# Fitting a minibinder to a transposase

A tryptophan projects from a β-strand of the target, a transposase, offering a broad aromatic face in a site that also holds leucines and charged side chains.

Target sequence: MLRFANDLRVYLYREPVDFRCGINTLAVLVEESMRLDPLAGAVYAFRNRKCDRIKLLLYERTGFWLLLRRLEEDRFVWPRRDEDVIELTTQQLHWLLDGIDIDALRRHPARHYEHAG

Starting minibinder, 89 residues: HFKGYQYSVVEKDGYTIIIAINKKDPEDMYVFVYDKDGNEVDVDMDGLVVSSSDGKIMVIVSFEGKVYLFDKDGNEVDIAEVFDHHFVQ

A model of the two together, with the target as the first chain:
């Protein structure tokens, strides 16, 4: 399984982005709209309007890399948060990349002791 | 049998890895993996990797705990030479 290092910071942009944007435009978006440092070595995640494609922007040593992933028949389930910028753990990023609803994973039942008391 | 796609077939570690890239849009790509018996293997992650320094396009594939990076011609690229701090094995 492809795994990002556990010490990487991951930031998700909530709003869709025009996927004709390349590395330079996305780096400007990180700086101007997300108010983060595109050179910080963090992973920045973007989705298209249809939410069947995701782009991951990262800075590595001497340049940027852009990774594209597409779901063939499904859509990514984007977090439903109020913030424009959402911080994820690397595990949450992996769940997102698999099309898993990470907000649903946080909604575990908490009814263990209802009858006890 | 995707019309308009370029296919590359790679034999690696007993797997057959098929990379199909749309000739007009490299971001439109598919990866298929088969084991030595011809059974389809679930791909954990695939993707297009684009370098900002030279515009080089590569394909990353992950399955069964393995990660491979290939160039557009199907030659394996050492993943540590590209991503030495971003991924764990």
């Amino acid at each position: 399984m492809l795994r990002f290092a556990n010490d990487l910071r991951v930031y998700l942009y909530r709003e869709p982005v025009d996927f004709r944007c390349g590395i330079n435009t996305l780096a400007v978006l990180v700086e101007e709209s997300m108010r983060l440092d595109p050179l910080a070595g963090a992973v920045y995640a973007f989705r298209n309007r249809k939410c069947d494609r995701i782009k991951l922007l990262l800075y590595e040593r001497t340049g940027f890399w852009l990774l594209l992933r597409r779901l063939e028949e499904d859509r990514f389930v984007w977090p439903r948060r109020d913030e424009d910028v959402i911080e994820l753990t690397t595990q949450q990023l992996h769940w997102l990349l698999d099309g898993i609803d990470i907000d649903a994973l946080r909604r575990h039942p908490a009814r263990h002791y209802e009858h006890a008391g | 049998h995707f019309k308009g796609y370029q296919y590359s077939v790679v034999e690696k570690d007993g797997y057959t890895i098929i990379i199909a890239i749309n000739k007009k849009d490299p971001e439109d790509m598919y990866v298929f993996v088969y084991d030595k018996d011809g059974n389809e293997v679930d791909v954990d992650m695939d993707g297009l990797v684009v370098s900002s320094s030279d515009g080089k396009i590569m394909v990353i594939v992950s399955f069964e705990g393995k990660v491979y990076l290939f160039d557009k011609d199907g030659n394996e690229v050492d993943i540590a030479e590209v991503f030495d701090h971003h991924f764990v094995q």

All structures, and all effects of an edit on binding, were computed rather than measured. Each mutant was made from the best design so far and compared with it.

## 1. I60W

Binder Ile60, on strand 5, rested against target Leu2. Carrying I60W, the design was predicted to be a weaker binder than the start, and the edit was dropped. No reliable pose emerged, though tryptophan may simply have been too bulky here.

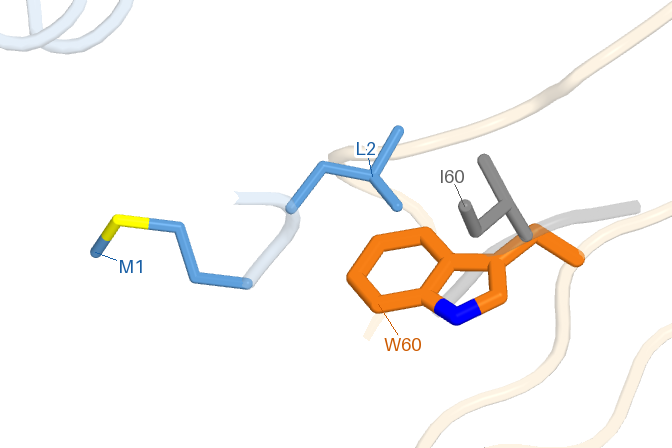
I60W beside target Met1 and Leu2, with the old side chain gray, the new one orange and target residues blue. Here and below, any dashes link polar atoms that lie close in one sampled model; the description keeps to bonds found in a majority of the models.

## 2. E27F

Binder Glu27, in a loop, formed a salt bridge with target Lys55 and touched Leu68. The calculations placed E27F below the starting design, so glutamate stayed. The mutant could not be positioned with confidence. Phenylalanine cannot form a salt bridge, which may explain the loss.

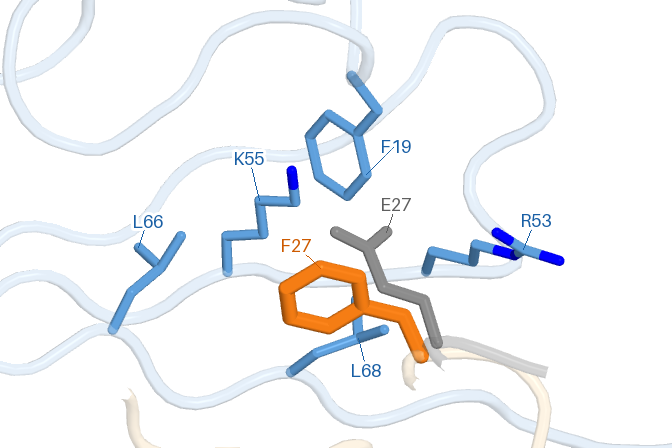
E27F laid onto the earlier pose, near target Phe19, Arg53, Lys55 and Leu68.

## 3. V50E

Binder Val50, on strand 4, shared a backbone hydrogen bond with target Leu66. With V50E, affinity was predicted to increase, and the edit was carried forward.

The pose shifted, leaving Glu50 only grazing target Thr62 and Phe64. Strand 4 slid by two residues, so that binder Asp46 paired with target Leu68. Binder Glu27 moved to target Gly22 and Ile23, and both it and binder Asp28 lost their salt bridges. Since Glu50 touched so little, the gain probably came from the rearrangement.

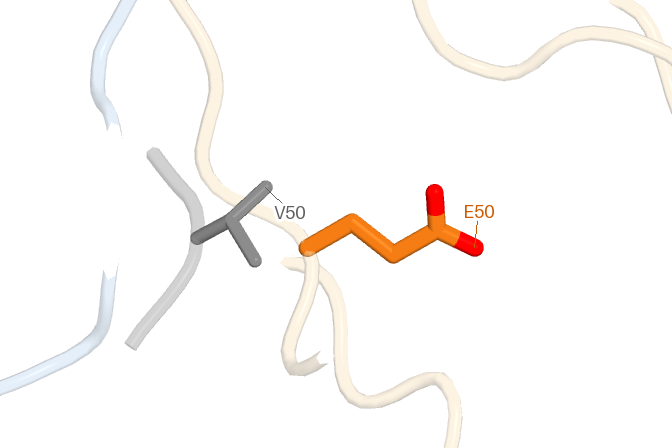
V50E, with the old binder laid onto the new pose.

## 4. L48W

Binder Leu48 now supplied strand 4's backbone bond to target Leu66. Introduced into the best design so far, L48W produced a predicted loss in binding and was set aside. Trp48 leaned on target Leu66 without that bond, and several other contacts changed. The large ring may have disturbed the pairing of the strands.

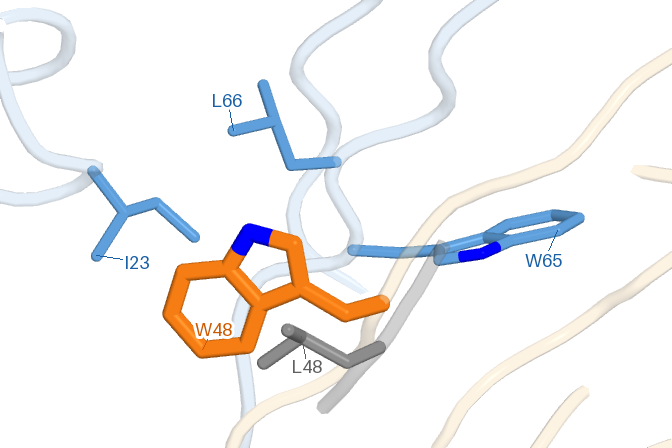
L48W with target Ile23, Trp65 and Leu66.

## 5. V82D

Val82, in the binder's C-terminal loop, lay against target Trp65 and hydrogen-bonded through its backbone to target Arg61. The sequence containing V82D was modelled as binding more loosely, so valine remained. Its pose was uncertain, but a carboxylate is costly to strip of water and probably suited the aromatic surface poorly.

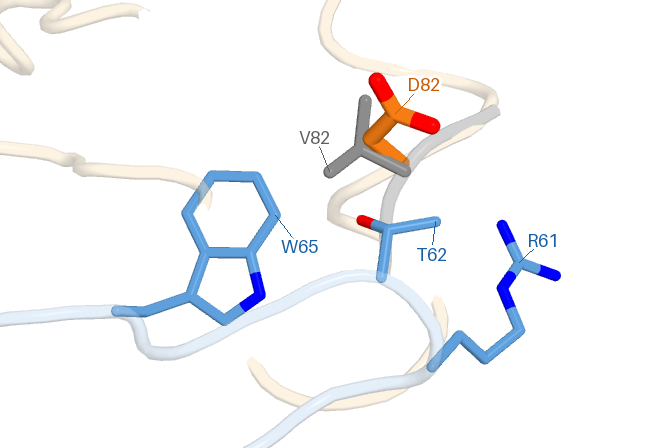
V82D with target Arg61, Thr62 and Trp65.

## 6. D46P

Binder Asp46, on strand 4, made a backbone bond with target Leu68 and a salt bridge with Arg70. Carrying D46P, the binder was expected to attach far less firmly, and the edit was discarded. No dependable pose was found. Proline lacks both the charge and the backbone amide hydrogen, so it plausibly undermined both interactions.

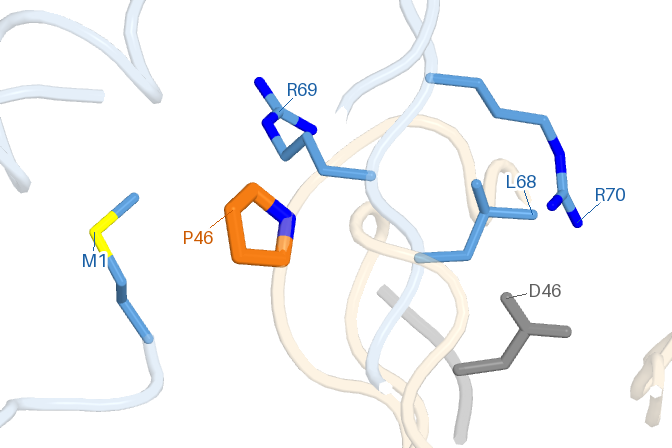
D46P laid onto the earlier pose, near target Leu68, Arg69 and Arg70.

## 7. G47M

Binder Gly47, also on strand 4, only brushed target Trp65, Leu66 and Leu67. With G47M, the mutant was predicted to be a far stronger binder, and it became the best design so far.

Met47 nestled against target Leu67, Leu68, Arg69 and Leu97. The pose shifted again, returning binder Glu27 to target Leu68, with salt bridges to Arg53 and Lys55. Methionine probably covered a hydrophobic patch that glycine could not reach, although the new pose may also have contributed.

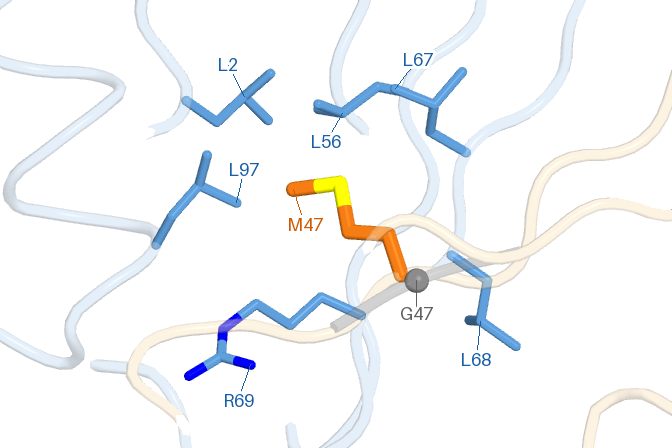
G47M, with the old binder laid onto the new pose, among target Leu67, Leu68, Arg69 and Leu97.

## 8. I60M

Binder Ile60 still touched target Leu2. The prediction placed I60M about level with the best design so far, and it was not adopted. Met60 kept the same contact, suggesting that a flexible hydrophobic chain could fit where the rigid tryptophan had fared poorly.

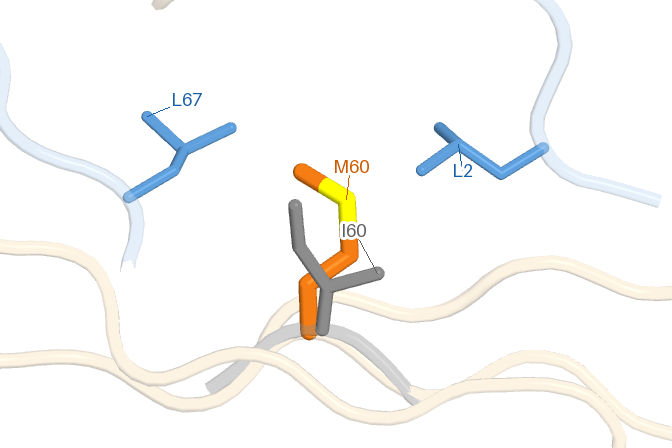
I60M with target Leu2 and Leu67.

## 9. Y30K

Binder Tyr30, on strand 3, lay against target Glu72. With Y30K, affinity was expected to stay put, and tyrosine was retained. Lys30 formed a salt bridge with target Glu72 but also approached the positive Arg70, so attraction and repulsion may have cancelled.

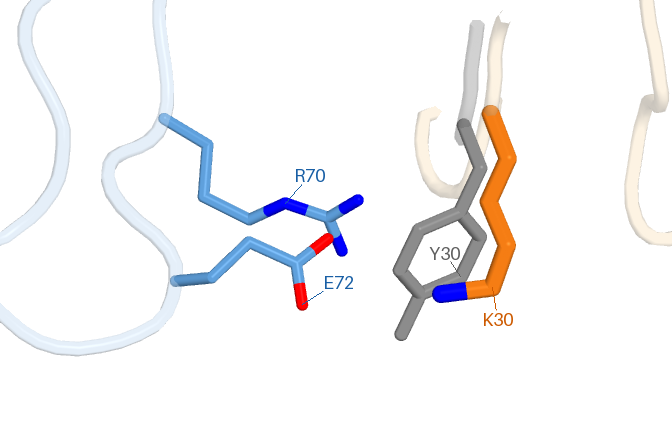
Y30K with target Arg70 and Glu72.

## 10. M58S

Binder Met58 reached from strand 5 to target Trp65. Introducing M58S produced a large loss in computed binding, so methionine stayed.

Ser58 made no lasting contact with the target. Binder Glu50 lost its backbone bond to target Leu66, while binder Ser51 gained one to target Phe64. Serine was probably too short and polar to replace methionine's cover over the tryptophan.

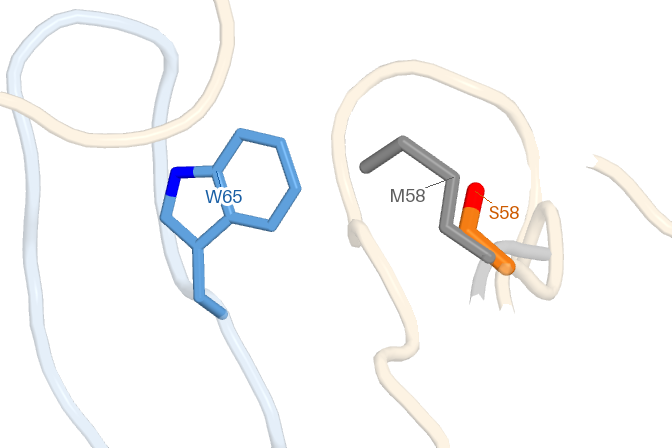
M58S with target Trp65.

## 11. S51P

Binder Ser51, at the end of strand 4, also touched target Trp65. The sequence containing S51P was predicted to bind about as tightly as before and was not taken forward.

Pro51 met target Ile23, while binder Glu50 and Lys56 settled against target Trp65. These contacts may have offset the loss of a backbone bond to target Leu66 and a salt bridge to target Arg53.

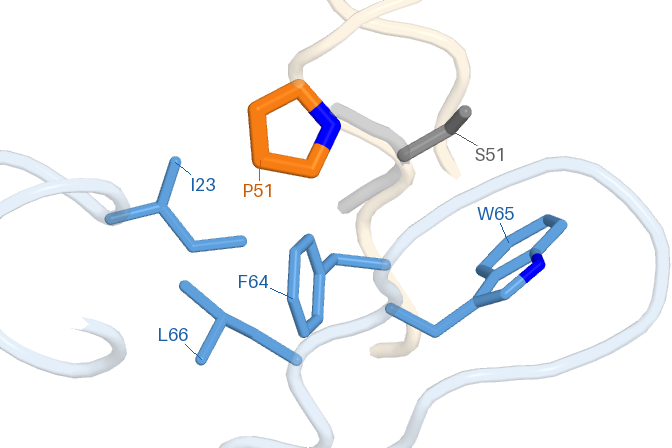
S51P with target Ile23, Phe64, Trp65 and Leu66.

## 12. V49P

Binder Val49, within strand 4, contacted target Trp65 and Leu67. Carrying V49P, the binder was predicted to hold on far less firmly, and the edit was rejected. The mutant had no trustworthy pose. As at position 46, a proline inside the pairing strand probably distorted it, whereas the strand's end had been more forgiving.

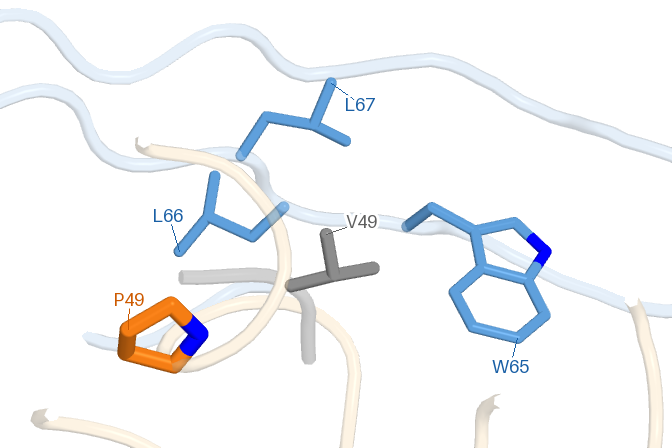
V49P laid onto the earlier pose, near target Trp65, Leu66 and Leu67.

## 13. F87M

Phe87, near the binder's C-terminus, sat against target Leu2 and Phe4. With F87M, the design was predicted to be much the same binder, so phenylalanine remained. Met87 preserved both contacts, suggesting that hydrophobic bulk mattered more here than an aromatic ring.

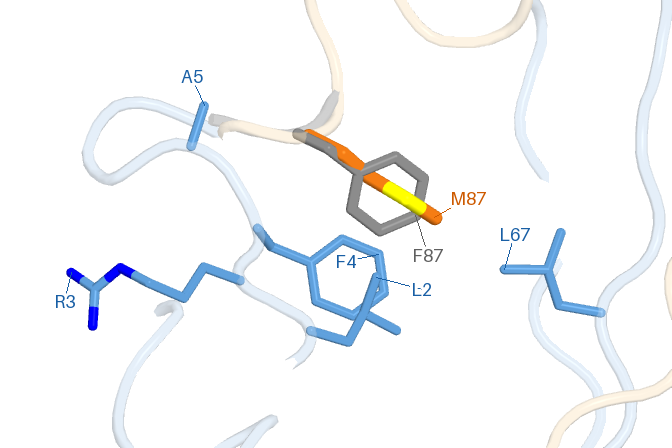
F87M with target Leu2, Arg3, Phe4 and Ala5.

## 14. S53R

Binder Ser53, in the loop after strand 4, scarcely reached target Thr62. The calculations ranked S53R below the best design so far, and it was dropped.

Arg53 found no stable partner, and bonds to target Arg53 and Leu66 disappeared elsewhere. S51P had lost those same bonds without penalty, so the contacts did not fully explain this result.

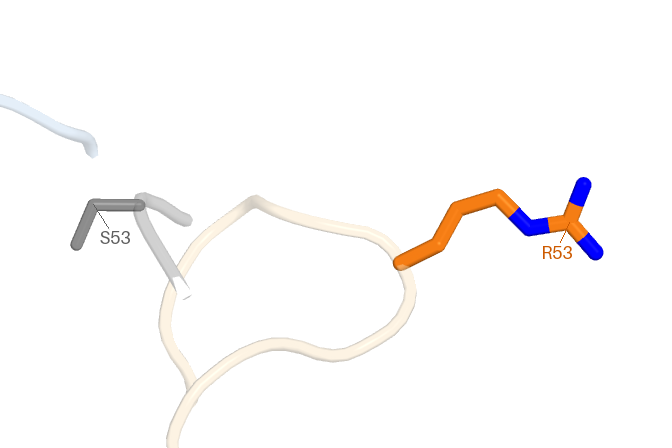
S53R, with the old binder laid onto the new pose.

## 15. D84P

Asp84, in the binder's C-terminal loop, formed a salt bridge with target Arg61. It also hydrogen-bonded through its backbone to target Glu60, with their negative charges close together. With D84P, affinity was predicted to rise, and the edit joined V50E and G47M.

Pro84 rested on target Glu60, and binder Phe83 gained contact with target Leu67. Relief of the repulsion, perhaps with a stiffer loop, apparently outweighed the lost salt bridge.

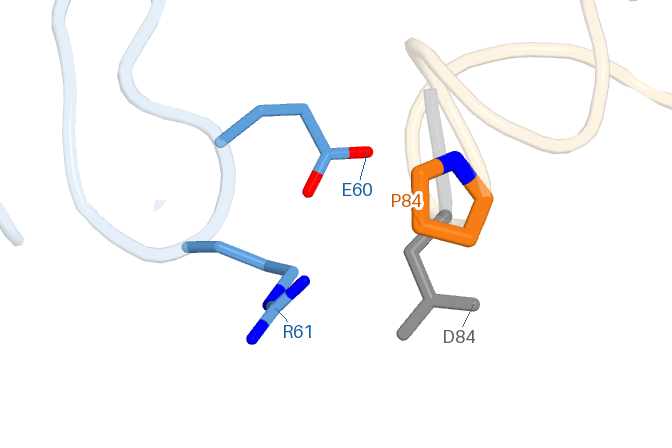
D84P with target Glu60 and Arg61.

## 16. S51A

Binder Ser51 still lay beside target Trp65. Introduced into the best design so far, S51A produced no net change in predicted binding and was left out. Ala51 kept the contact, so the serine hydroxyl seemed dispensable.

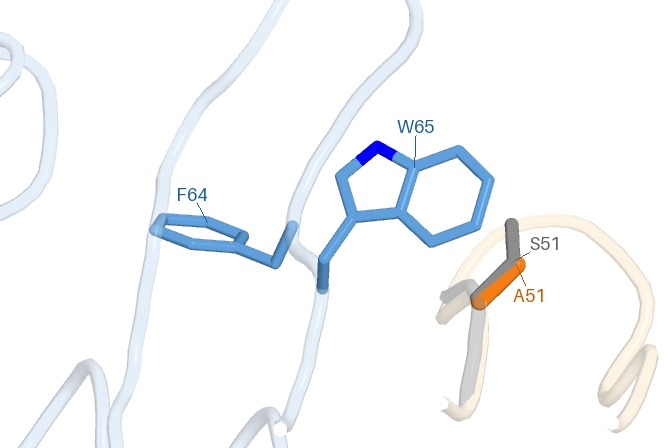
S51A with target Phe64 and Trp65.

## 17. E50I

Binder Glu50 by now touched target Ile23 and paired through its backbone with target Leu66. The sequence containing E50I bound about as tightly in the model, and glutamate was kept. Ile50 retained the backbone bond without the Ile23 contact, suggesting that this pose did not depend on glutamate's charge.

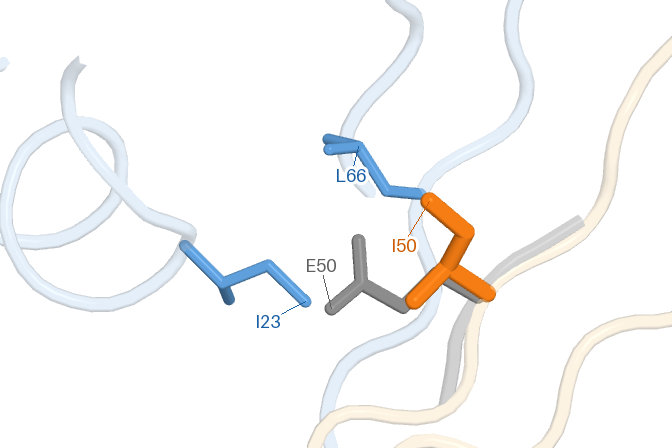
E50I with target Ile23 and Leu66.

## 18. V67T

Binder Val67, on strand 6, contacted target Met1 and Leu2. Carrying V67T, the binder was expected to attach with similar firmness, so valine stayed. The similarly shaped Thr67 still touched target Leu2 and hydrogen-bonded to its backbone, perhaps compensating for the lost Met1 contact.

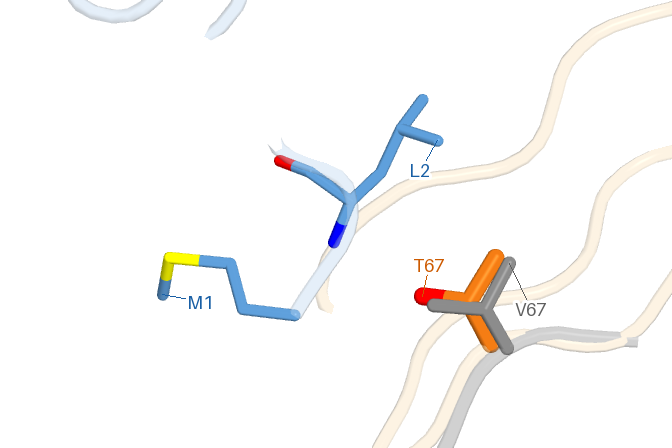
V67T with target Met1 and Leu2.

## 19. E50T

Binder Glu50 remained against target Ile23 and bonded to Leu66. With E50T, the design was predicted to be neither a stronger nor a weaker binder, and the edit was not adopted. Thr50 also preserved the backbone bond, again implying that the main chain did the work here.

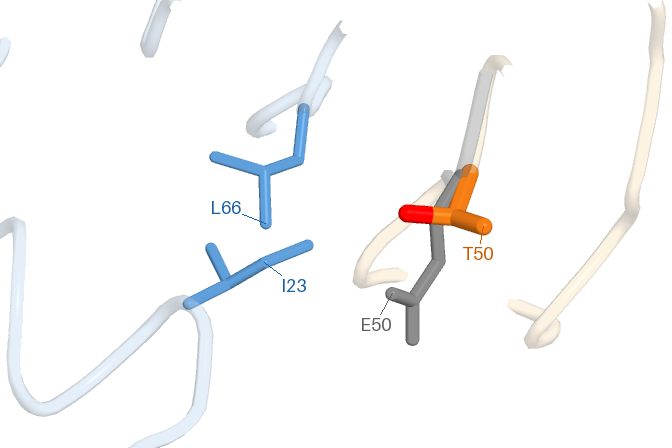
E50T with target Ile23 and Leu66.

## The best design and what the target wants

The best design overall carried G47M+V50E+D84P. It was predicted to bind far better than the start, and its interface was modelled with confidence.

Final sequence: HFKGYQYSVVEKDGYTIIIAINKKDPEDMYVFVYDKDGNEVDVDMDMLVESSSDGKIMVIVSFEGKVYLFDKDGNEVDIAEVFPHHFVQ

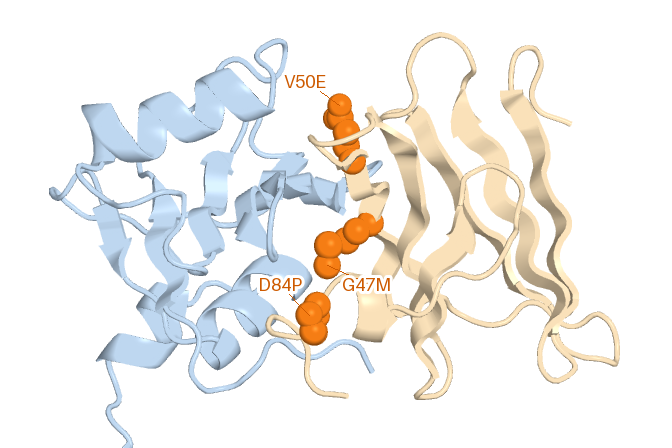
The final complex, with the target pale blue, the binder pale orange and side chains that differ from the start as orange spheres.

The predictions favor a binder whose backbone pairs with target Leu68, Leu66 and Phe64, here through positions 48, 50 and 52. Hydrophobic side chains support that pairing: methionine at 47 beside target Leu67, and Val49, Met58 and Val82 around target Trp65. Binder position 50 accepts glutamate, isoleucine or threonine in this pose, and position 51 is also permissive.

Near target Leu2 and Phe4, the predictions allow similar, largely nonpolar alternatives: isoleucine or methionine at binder position 60, valine or threonine at 67, and phenylalanine or methionine at 87. They favor glutamate at 27, facing target Arg53 and Lys55, and proline over aspartate at 84, beside target Glu60.

In the binder, they argue against proline at strand positions 46 and 49, tryptophan at 48 or 60, a short polar side chain at 58, a negative charge at 82, phenylalanine at 27 and arginine at 53.